# Fitting a minibinder to the loops of a levansucrase

The surface this binder covers, on a Micromonosporaceae protein annotated as a levansucrase, is mostly loops, with a little strand and helix. It mixes aromatic and aliphatic side chains with exposed backbone and some positive charge. The binder, an 84-residue helical miniprotein, meets it mainly through helix 1, the following loop and helix 4.

Target sequence: MISVDAYLDVVRQRLVADGCAVTEESVGSTSAVVGYRAQTRALTRMHIFTVAAPADRVDEAVLREFVDAVVNLGLARKGQWRGMQSGVIVLPVLVTTTAEAGATALTQKAYRLNLAGFAALAQPAVVDVTAGRVWTFRGTRLWGYAYNSLIKKKYATYLPEPSTALN

Starting binder: GLAKFLKNLLAIRKWGPEFISEEDRRDFIRRFRRLDPEEERRLIERFREILEEKGDEEERENIDEQLDEFRGFIKALREYLARQ

Structure prediction before any mutation:
Amino acid sequence: MISVDAYLDVVRQRLVADGCAVTEESVGSTSAVVGYRAQTRALTRMHIFTVAAPADRVDEAVLREFVDAVVNLGLARKGQWRGMQSGVIVLPVLVTTTAEAGATALTQKAYRLNLAGFAALAQPAVVDVTAGRVWTFRGTRLWGYAYNSLIKKKYATYLPEPSTALN
Amino acid sequence: GLAKFLKNLLAIRKWGPEFISEEDRRDFIRRFRRLDPEEERRLIERFREILEEKGDEEERENIDEQLDEFRGFIKALREYLARQ
């Protein structure tokens, strides 16, 4: 069984391998791995922030608070990218030993931001290293349809199954 | 016209209907519900032209995939609106 810290080290390595700039930063009340990369998709320069942090127990409220913090980080950084046709995607990830059903259910729906008029998307994920489960959204979001494959590919690249994460 | 309709369609495809004004949303939905196969074909061809003219190297190399995803979005949006 891989520990939470060891899993986060694997995520860091995968972010680096995908060409992300990777830092350790305080996000909300926790230290997080922050991977940043820009890509053009759908005629838009997308600024993609993958933010992975440990958590002891993850319920719906914990996950929503973390998503809010990561969204705020992404929006603050977007001000540095003042080019025409730019947007931000944030991929908040909590790595835990205990994922509650409310949190995992939240990852299984297209996440809705209450930020009308912003060119931004968020889609959370949860990794439960004890259960050996990676909870990502693999469905189809209608609002943000242009980015379904991009988000799925990023999560598949960054979040390996815990049982094989050290290989 | 067609240009404004496509602009709003592409914005909704990227960021959702809340990205555009309520008035533009209502006008868009009204126009979209009337979209027939020939108009859809013209939209797709117009989107191809934009990708060829303004897309970066990666987008131009993947035009067929981009058009397939665009067609998929139109179908998904049509199904969504039919259920309201």
């Amino acid at each position: 069984m891989i520990s939470v810290d060891a899993y986060l080290d694997v995520v860091r390595q995968r972010l680096v391998a995908d060409g992300c700039a990777v830092t350790e930063e305080s996000v909300g009340s926790t230290s997080a791995v922050v991977g940043y990369r820009a890509q053009t998709r759908a005629l838009t320069r997308m600024h993609i922030f993958t933010v992975a942090a440990p958590a002891d127990r993850v319920d719906e409220a914990v996950l929503r608070e973390f998503v809010d913090a990561v969204v705020n980080l992404g929006l603050a950084r977007k001000g540095q990218w003042r080019g025409m046709q730019s947007g931000v995607i944030v991929l908040p990830v909590l790595v835990t030993t205990t994922a509650e059903a409310g949190a995992t259910a939240l990852t299984q729906k297209a996440y809705r931001l209450n930020l009308a008029g912003f060119a931004a998307l968020a889609q959370p994920a949860v990794v439960d290293v004890t259960a050996g489960r990676v909870w990502t959204f693999r469905g189809t979001r209608l609002w943000g349809y242009a980015y379904n494959s991009l988000i799925k590919k990023k999560y598949a690249t960054y979040l390996p199954e815990p049982s094989t994460a050290l290989n | 016209g067609l240009a404004k309709f496509l602009k709003n369609l592409l914005a909704i495809r990227k960021w959702g209907p809340e990205f555009i004004s309520e008035e533009d949303r209502r006008d868009f939905i009204r126009r979209f519900r009337r979209l027939d196969p020939e108009e859809e074909r013209r939209l797709i061809e117009r989107f191809r032209e934009i990708l060829e003219e303004k897309g970066d190297e990666e987008e131009r190399e993947n035009i067929d995939e981009q058009l397939d995803e665009f067609r998929g979005f139109i179908k998904a949006l049509r199904e969504y609106l039919a259920r309201q």

All structures and binding changes here are computed, not measured, and reflect how a structure prediction rates each variant's interface. Every mutant is made from, and compared with, the best design so far, called the template. Substitutions are always in the binder.

## 1. F47V

With F47V, predicted binding is weaker. Phe47, in helix 3, only grazes the target's Leu43, and valine makes no lasting contact at all. The larger ring may also support the binder's own helical packing. The template keeps phenylalanine.

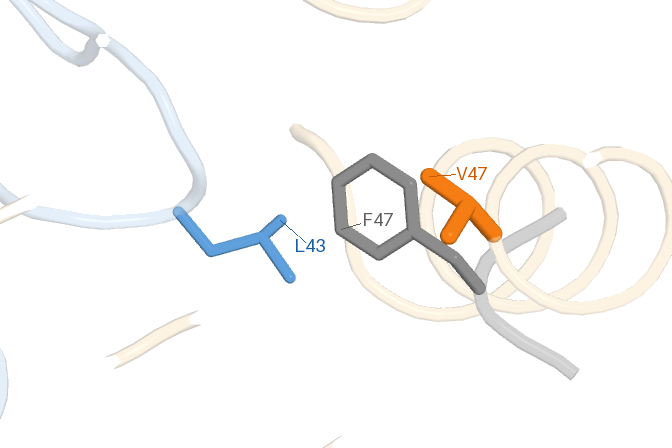
F47V beside target Leu43, with the old side chain in gray, the new one in orange and target residues in blue. In every panel, a dashed line is a polar contact in that particular model; only those that persist from model to model count as bonds in the text.

## 2. D56E

D56E is predicted to impair binding. Like the original aspartate, this loop glutamate hydrogen-bonds to the target's Thr40, and it adds a salt bridge to Arg45. Elsewhere, however, binder Phe19 loses its hold on target Gly117, Phe118 and Ala119. The new charge pair apparently cannot make up for that, and Asp56 stays.

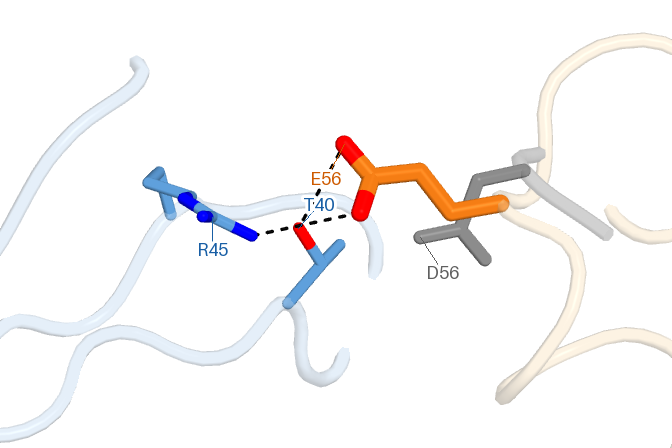
D56E with target Thr40 and Arg45.

## 3. L51K+L77A

L51K+L77A is strongly disfavored by the calculation. In the template, Leu51 in helix 3 rests against the target's Leu43, and Leu77 in helix 4 against Trp143. The mutant cannot be placed reliably on the target. Adding charge at one oily contact and trimming another could each hurt, but their effects cannot be separated.

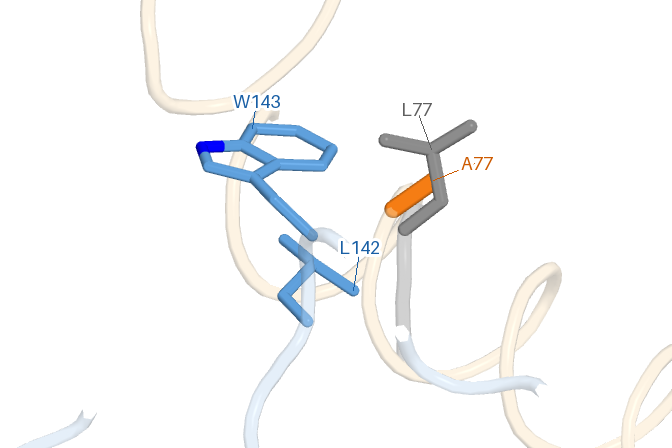
L77A overlaid on the template's pose, with target Leu142 and Trp143.

## 4. F73Y

The predicted effect of F73Y is negative. Phe73, in helix 4, lies against the target's Leu142 and Tyr145. Tyrosine keeps those contacts and adds a hydrogen bond to the Leu142 backbone, so the contacts alone do not explain the decline. Perhaps burying a hydroxyl costs more than the bond returns. Phenylalanine is retained.

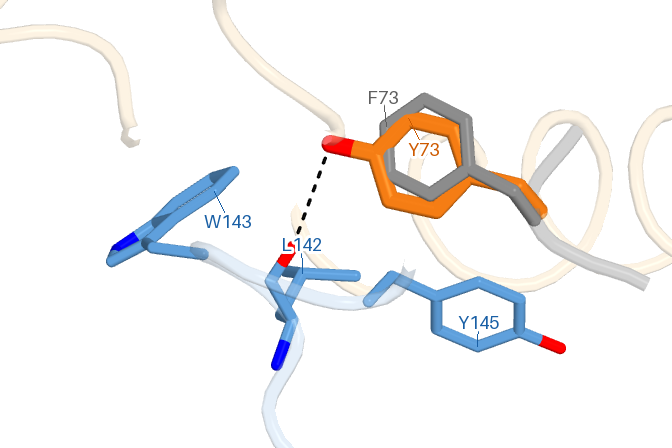
F73Y among target Leu142, Trp143 and Tyr145.

## 5. P17M

P17M is predicted to be deleterious. Both proline and methionine touch the target's Trp143, leaving no obvious contact to blame. Proline restricts the backbone and may help shape the loop after helix 1, which flexible methionine would do less well. Pro17 remains.

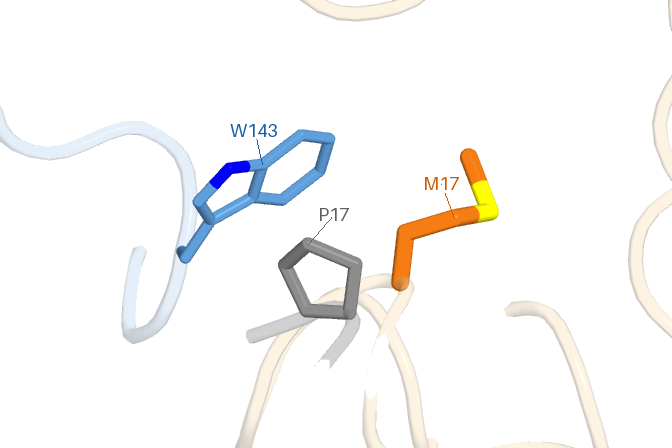
P17M next to target Trp143.

## 6. W15Y+L77P

For W15Y+L77P, predicted binding is much weaker, and no dependable binding arrangement emerges. Trp15, at the end of helix 1, normally sits in a target pocket lined by Met46, Gly87, Ala119, Ala120, Leu121 and Tyr147. Tyrosine would bring a hydroxyl into this nonpolar site, while proline could kink helix 4 where Leu77 meets target Trp143. Either might be responsible, and neither is kept.

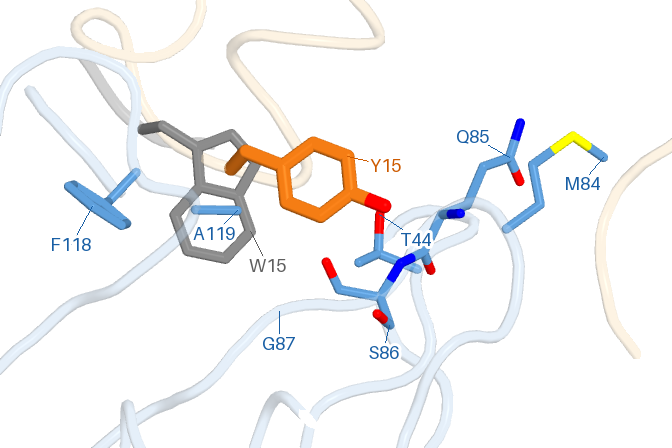
W15Y overlaid on the template's pose, with nearby target residues including Thr44, Gly87, Phe118 and Ala119.

## 7. K14L

The calculation disfavors K14L. Lys14, in helix 1, lies along the target's Ala42 and Tyr147 and hydrogen-bonds to Thr44. Leucine keeps Tyr147 and gains a backbone bond to Gly144, but gives up Ala42 and Thr44. Binder Arg13 also loses its backbone bond to target Ala146. Lysine stays, probably suited to this spot by its greasy stem and polar tip.

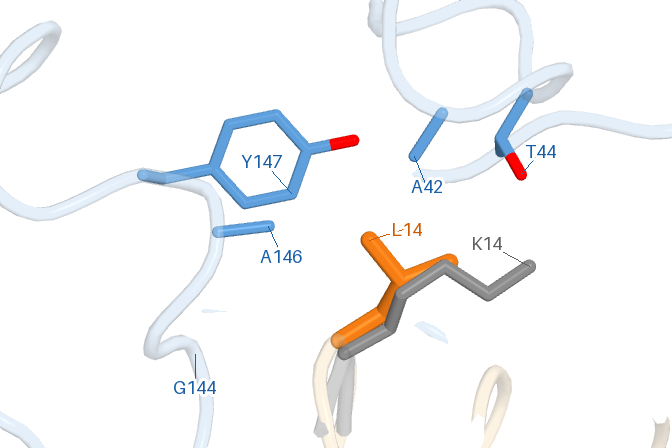
K14L with target Ala42, Thr44, Gly144, Ala146 and Tyr147.

## 8. E58W

E58W is predicted to improve binding. Glu58, in helix 4, merely brushes the target's Thr40, whereas tryptophan settles against Arg41. An indole ring offers a broad face for arginine's chain and flat, charged head, a plausible source of the gain. This mutant becomes the template.

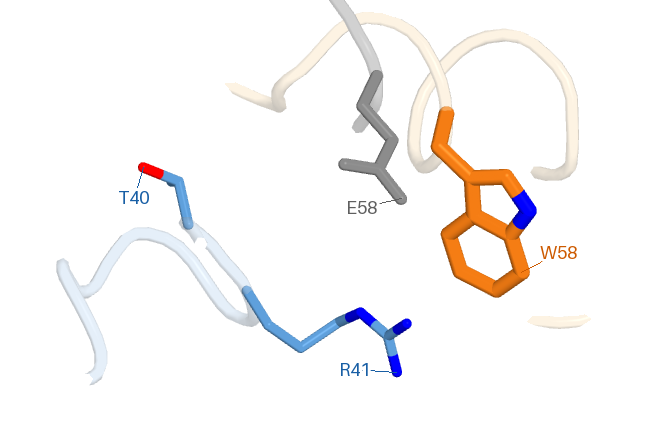
E58W with target Thr40 and Arg41.

## 9. F73E

The predicted effect of F73E is strongly negative. The ring that lay against the target's Leu142 and Tyr145 is gone, and the binder's position becomes uncertain. Together with F73Y, this suggests a site that prefers a nonpolar side chain and tolerates a charge even less than a hydroxyl. Phe73 stays.

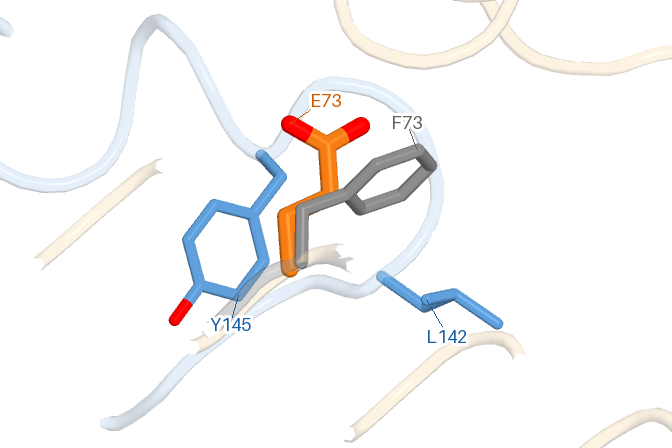
F73E near target Leu142 and Tyr145.

## 10. W15F+F19Y

Predicted binding is stronger with W15F+F19Y. Phe15 touches the same target pocket residues as tryptophan did, and loop residue Tyr19 covers target Gly117, Phe118 and Ala119 just as phenylalanine did. With the partners unchanged, the gain may come from a subtler fit, and neither substitution can be credited alone. Both enter the template.

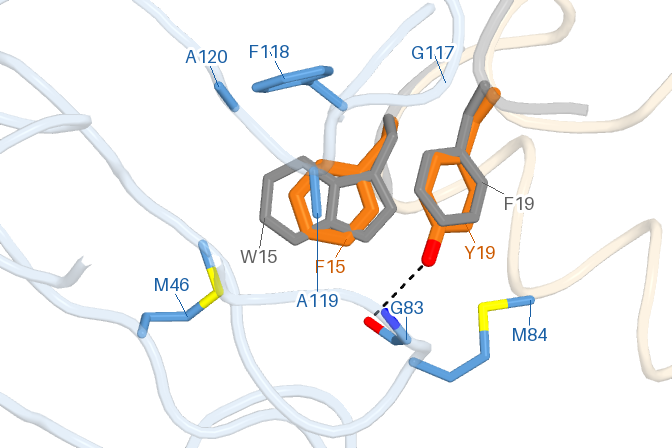
W15F+F19Y with nearby target residues including Met46, Gly117, Phe118, Ala119 and Ala120.

## 11. F15L

F15L is predicted to be highly deleterious. Of the target pocket that Phe15 occupies, leucine reaches only Ala119, and binder Glu18 loses its backbone hydrogen bond to target Gly117. Being hydrophobic seems insufficient here: the pocket appears to need the size and flat shape of an aromatic ring. The template keeps Phe15.

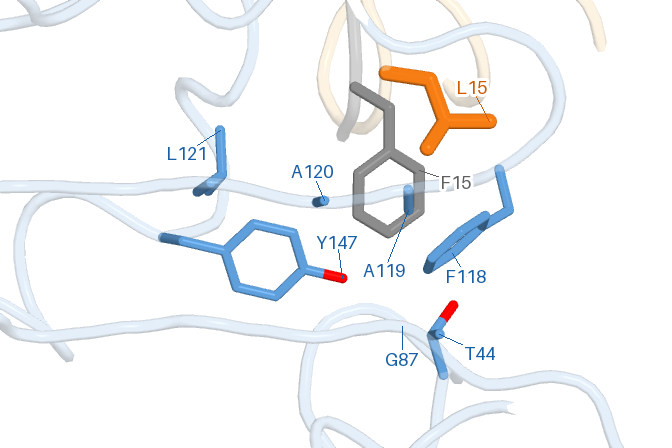
F15L with target Thr44, Gly87, Phe118, Ala119, Ala120, Leu121 and Tyr147.

## 12. E69K+Y80R

E69K+Y80R is predicted to impair binding severely. Both positions are in helix 4. Glu69, salt-bridged to the target's Arg41 in the starting design, rests against Tyr145 in the current template, while lysine only skims Tyr145 and Ser149. Tyr80 covers target Leu142 and Trp143, but arginine holds only Leu142. Binder Trp58 also leaves target Arg41. Lost packing and added positive charge may both contribute, and the pair is dropped.

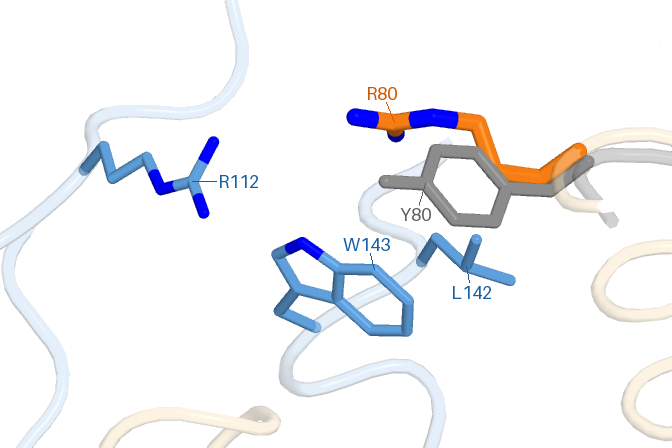
Y80R with target Arg112, Leu142 and Trp143.

## 13. G16W

With G16W, predicted binding is far weaker. Gly16, just after helix 1, sits lightly beside the target's Trp143 and Gly144. Tryptophan makes real contact with Trp143, and binder Lys14 gains a backbone bond to Gly144, but binder Tyr19 comes away from target Gly117, Phe118 and Ala119. The loop probably depends on glycine's small size or backbone freedom, and Gly16 is retained.

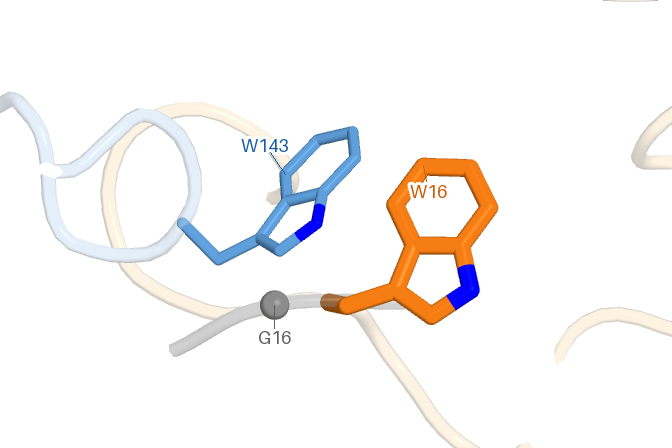
G16W beside target Trp143.

## 14. E69A+Y80D

E69A+Y80D is disfavored by the calculation. Alanine hardly reaches the target's Tyr145, which Glu69 leans on, and aspartate keeps Leu142 but loses the Trp143 contact that Tyr80 makes. The predicted loss is smaller than for E69K+Y80R, although both mutants give up similar packing at these positions. Neither isolates one substitution, and the template is unchanged.

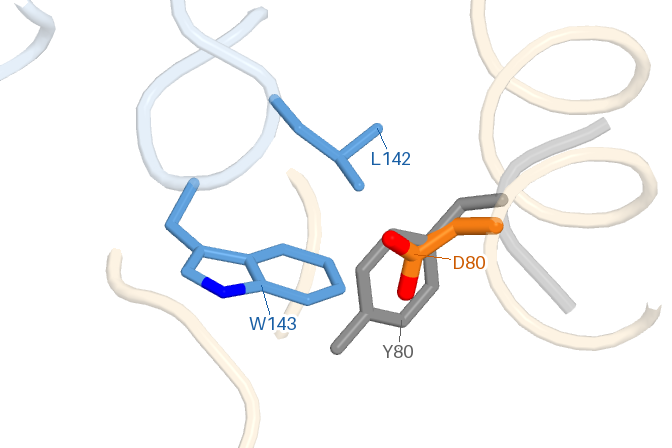
Y80D with target Leu142 and Trp143.

## 15. Q66E

Q66E is predicted to be neutral. Gln66, in helix 4, has no persistent target contact in this template. Glutamate forms a salt bridge with the target's Arg41, while binder Glu69 slips off target Tyr145. The changes may cancel, or an exposed charge pair may simply be worth little. Glutamine stays.

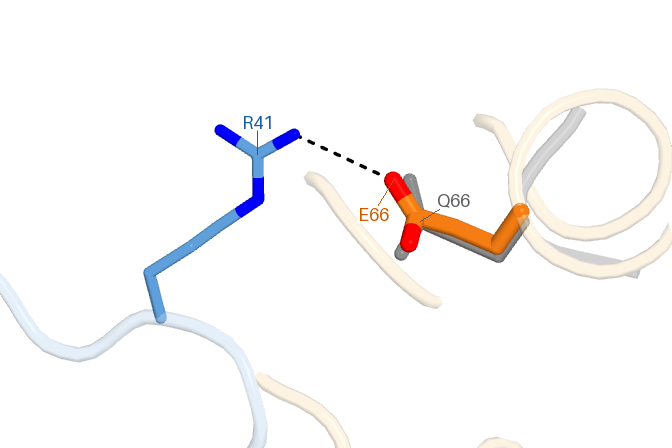
Q66E with target Arg41.

## 16. I12A+F73P

The predicted effect of I12A+F73P is sharply negative, with no trustworthy placement of the binder. Alanine shortens the helix 1 side chain that meets the target's Trp143. Proline removes the ring against Leu142 and Tyr145 and may distort helix 4. The blame cannot be divided between them, and both are discarded.

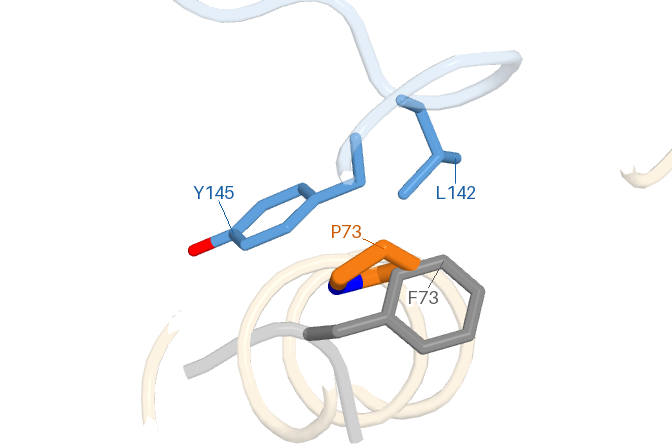
F73P overlaid on the template's pose, with target Leu142 and Tyr145.

## 17. R13F

R13F is favored by the calculation. Arg13, in helix 1, touches the target's Ala146 and makes backbone hydrogen bonds to Gly144, Tyr145 and Ala146. Phenylalanine keeps all but the Gly144 bond and also lies against Tyr145, which binder Glu69 now leaves. Further away, binder Phe47 and Leu51 engage target Leu43, and Glu59 touches Thr40. The added aromatic packing plausibly seats the binder better, and R13F joins the template.

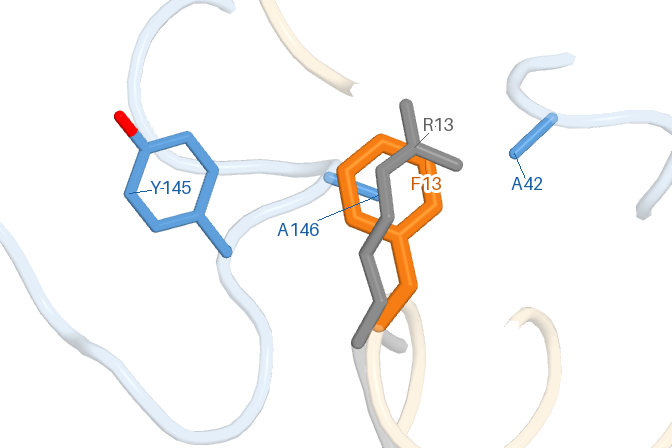
R13F with target Ala42, Tyr145 and Ala146.

## The resulting design

The best design carries R13F+W15F+F19Y+E58W. Its predicted binding is much stronger than the starting binder's, and its interface is modelled with confidence.

Final binder: GLAKFLKNLLAIFKFGPEYISEEDRRDFIRRFRRLDPEEERRLIERFREILEEKGDEWERENIDEQLDEFRGFIKALREYLARQ

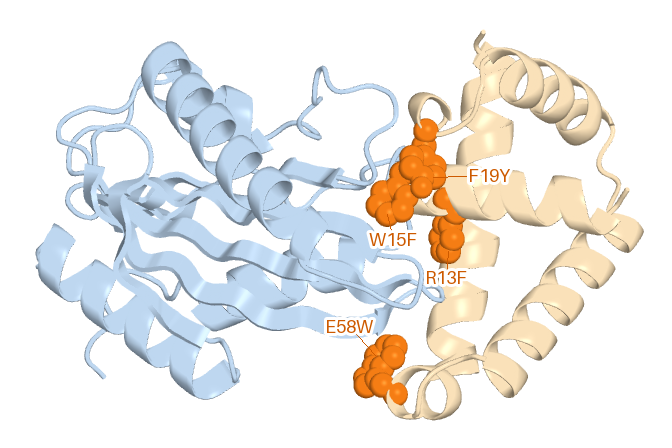
The whole final complex, with the target in pale blue, the binder in pale orange and side chains that differ from the start as orange spheres.

## What this target wants

The predictions favor an aromatic ring at binder position 15, in the target pocket around Met46, Gly87 and Ala119. They favor phenylalanine at 13 and 73, both against target Tyr145, and tryptophan at 58 against Arg41. Binder Lys14 supplies a hydrogen bond to target Thr44, while Gly16 and Pro17 suit the loop that lays aromatic residue 19 across target Gly117 to Ala119.

Around these, binder Ile12, Leu77 and Tyr80 cover target Trp143, although they were changed only in double mutants. Binder Phe47, Ile50 and Leu51 give target Leu43 a hydrophobic partner, with Asp56 and Glu59 meeting the target's Thr40 to Leu43 stretch.

The calculations argue against leucine at 14 or 15, a smaller side chain at 47, bulk at 16 and polar groups at 73. Prolines in helix 4 and new charges at hydrophobic contacts also look risky, on evidence largely from paired substitutions. Extra salt bridges bring no predicted gain here, so the predictions favor well-fitted nonpolar and aromatic packing that leaves the loop after helix 1 in place.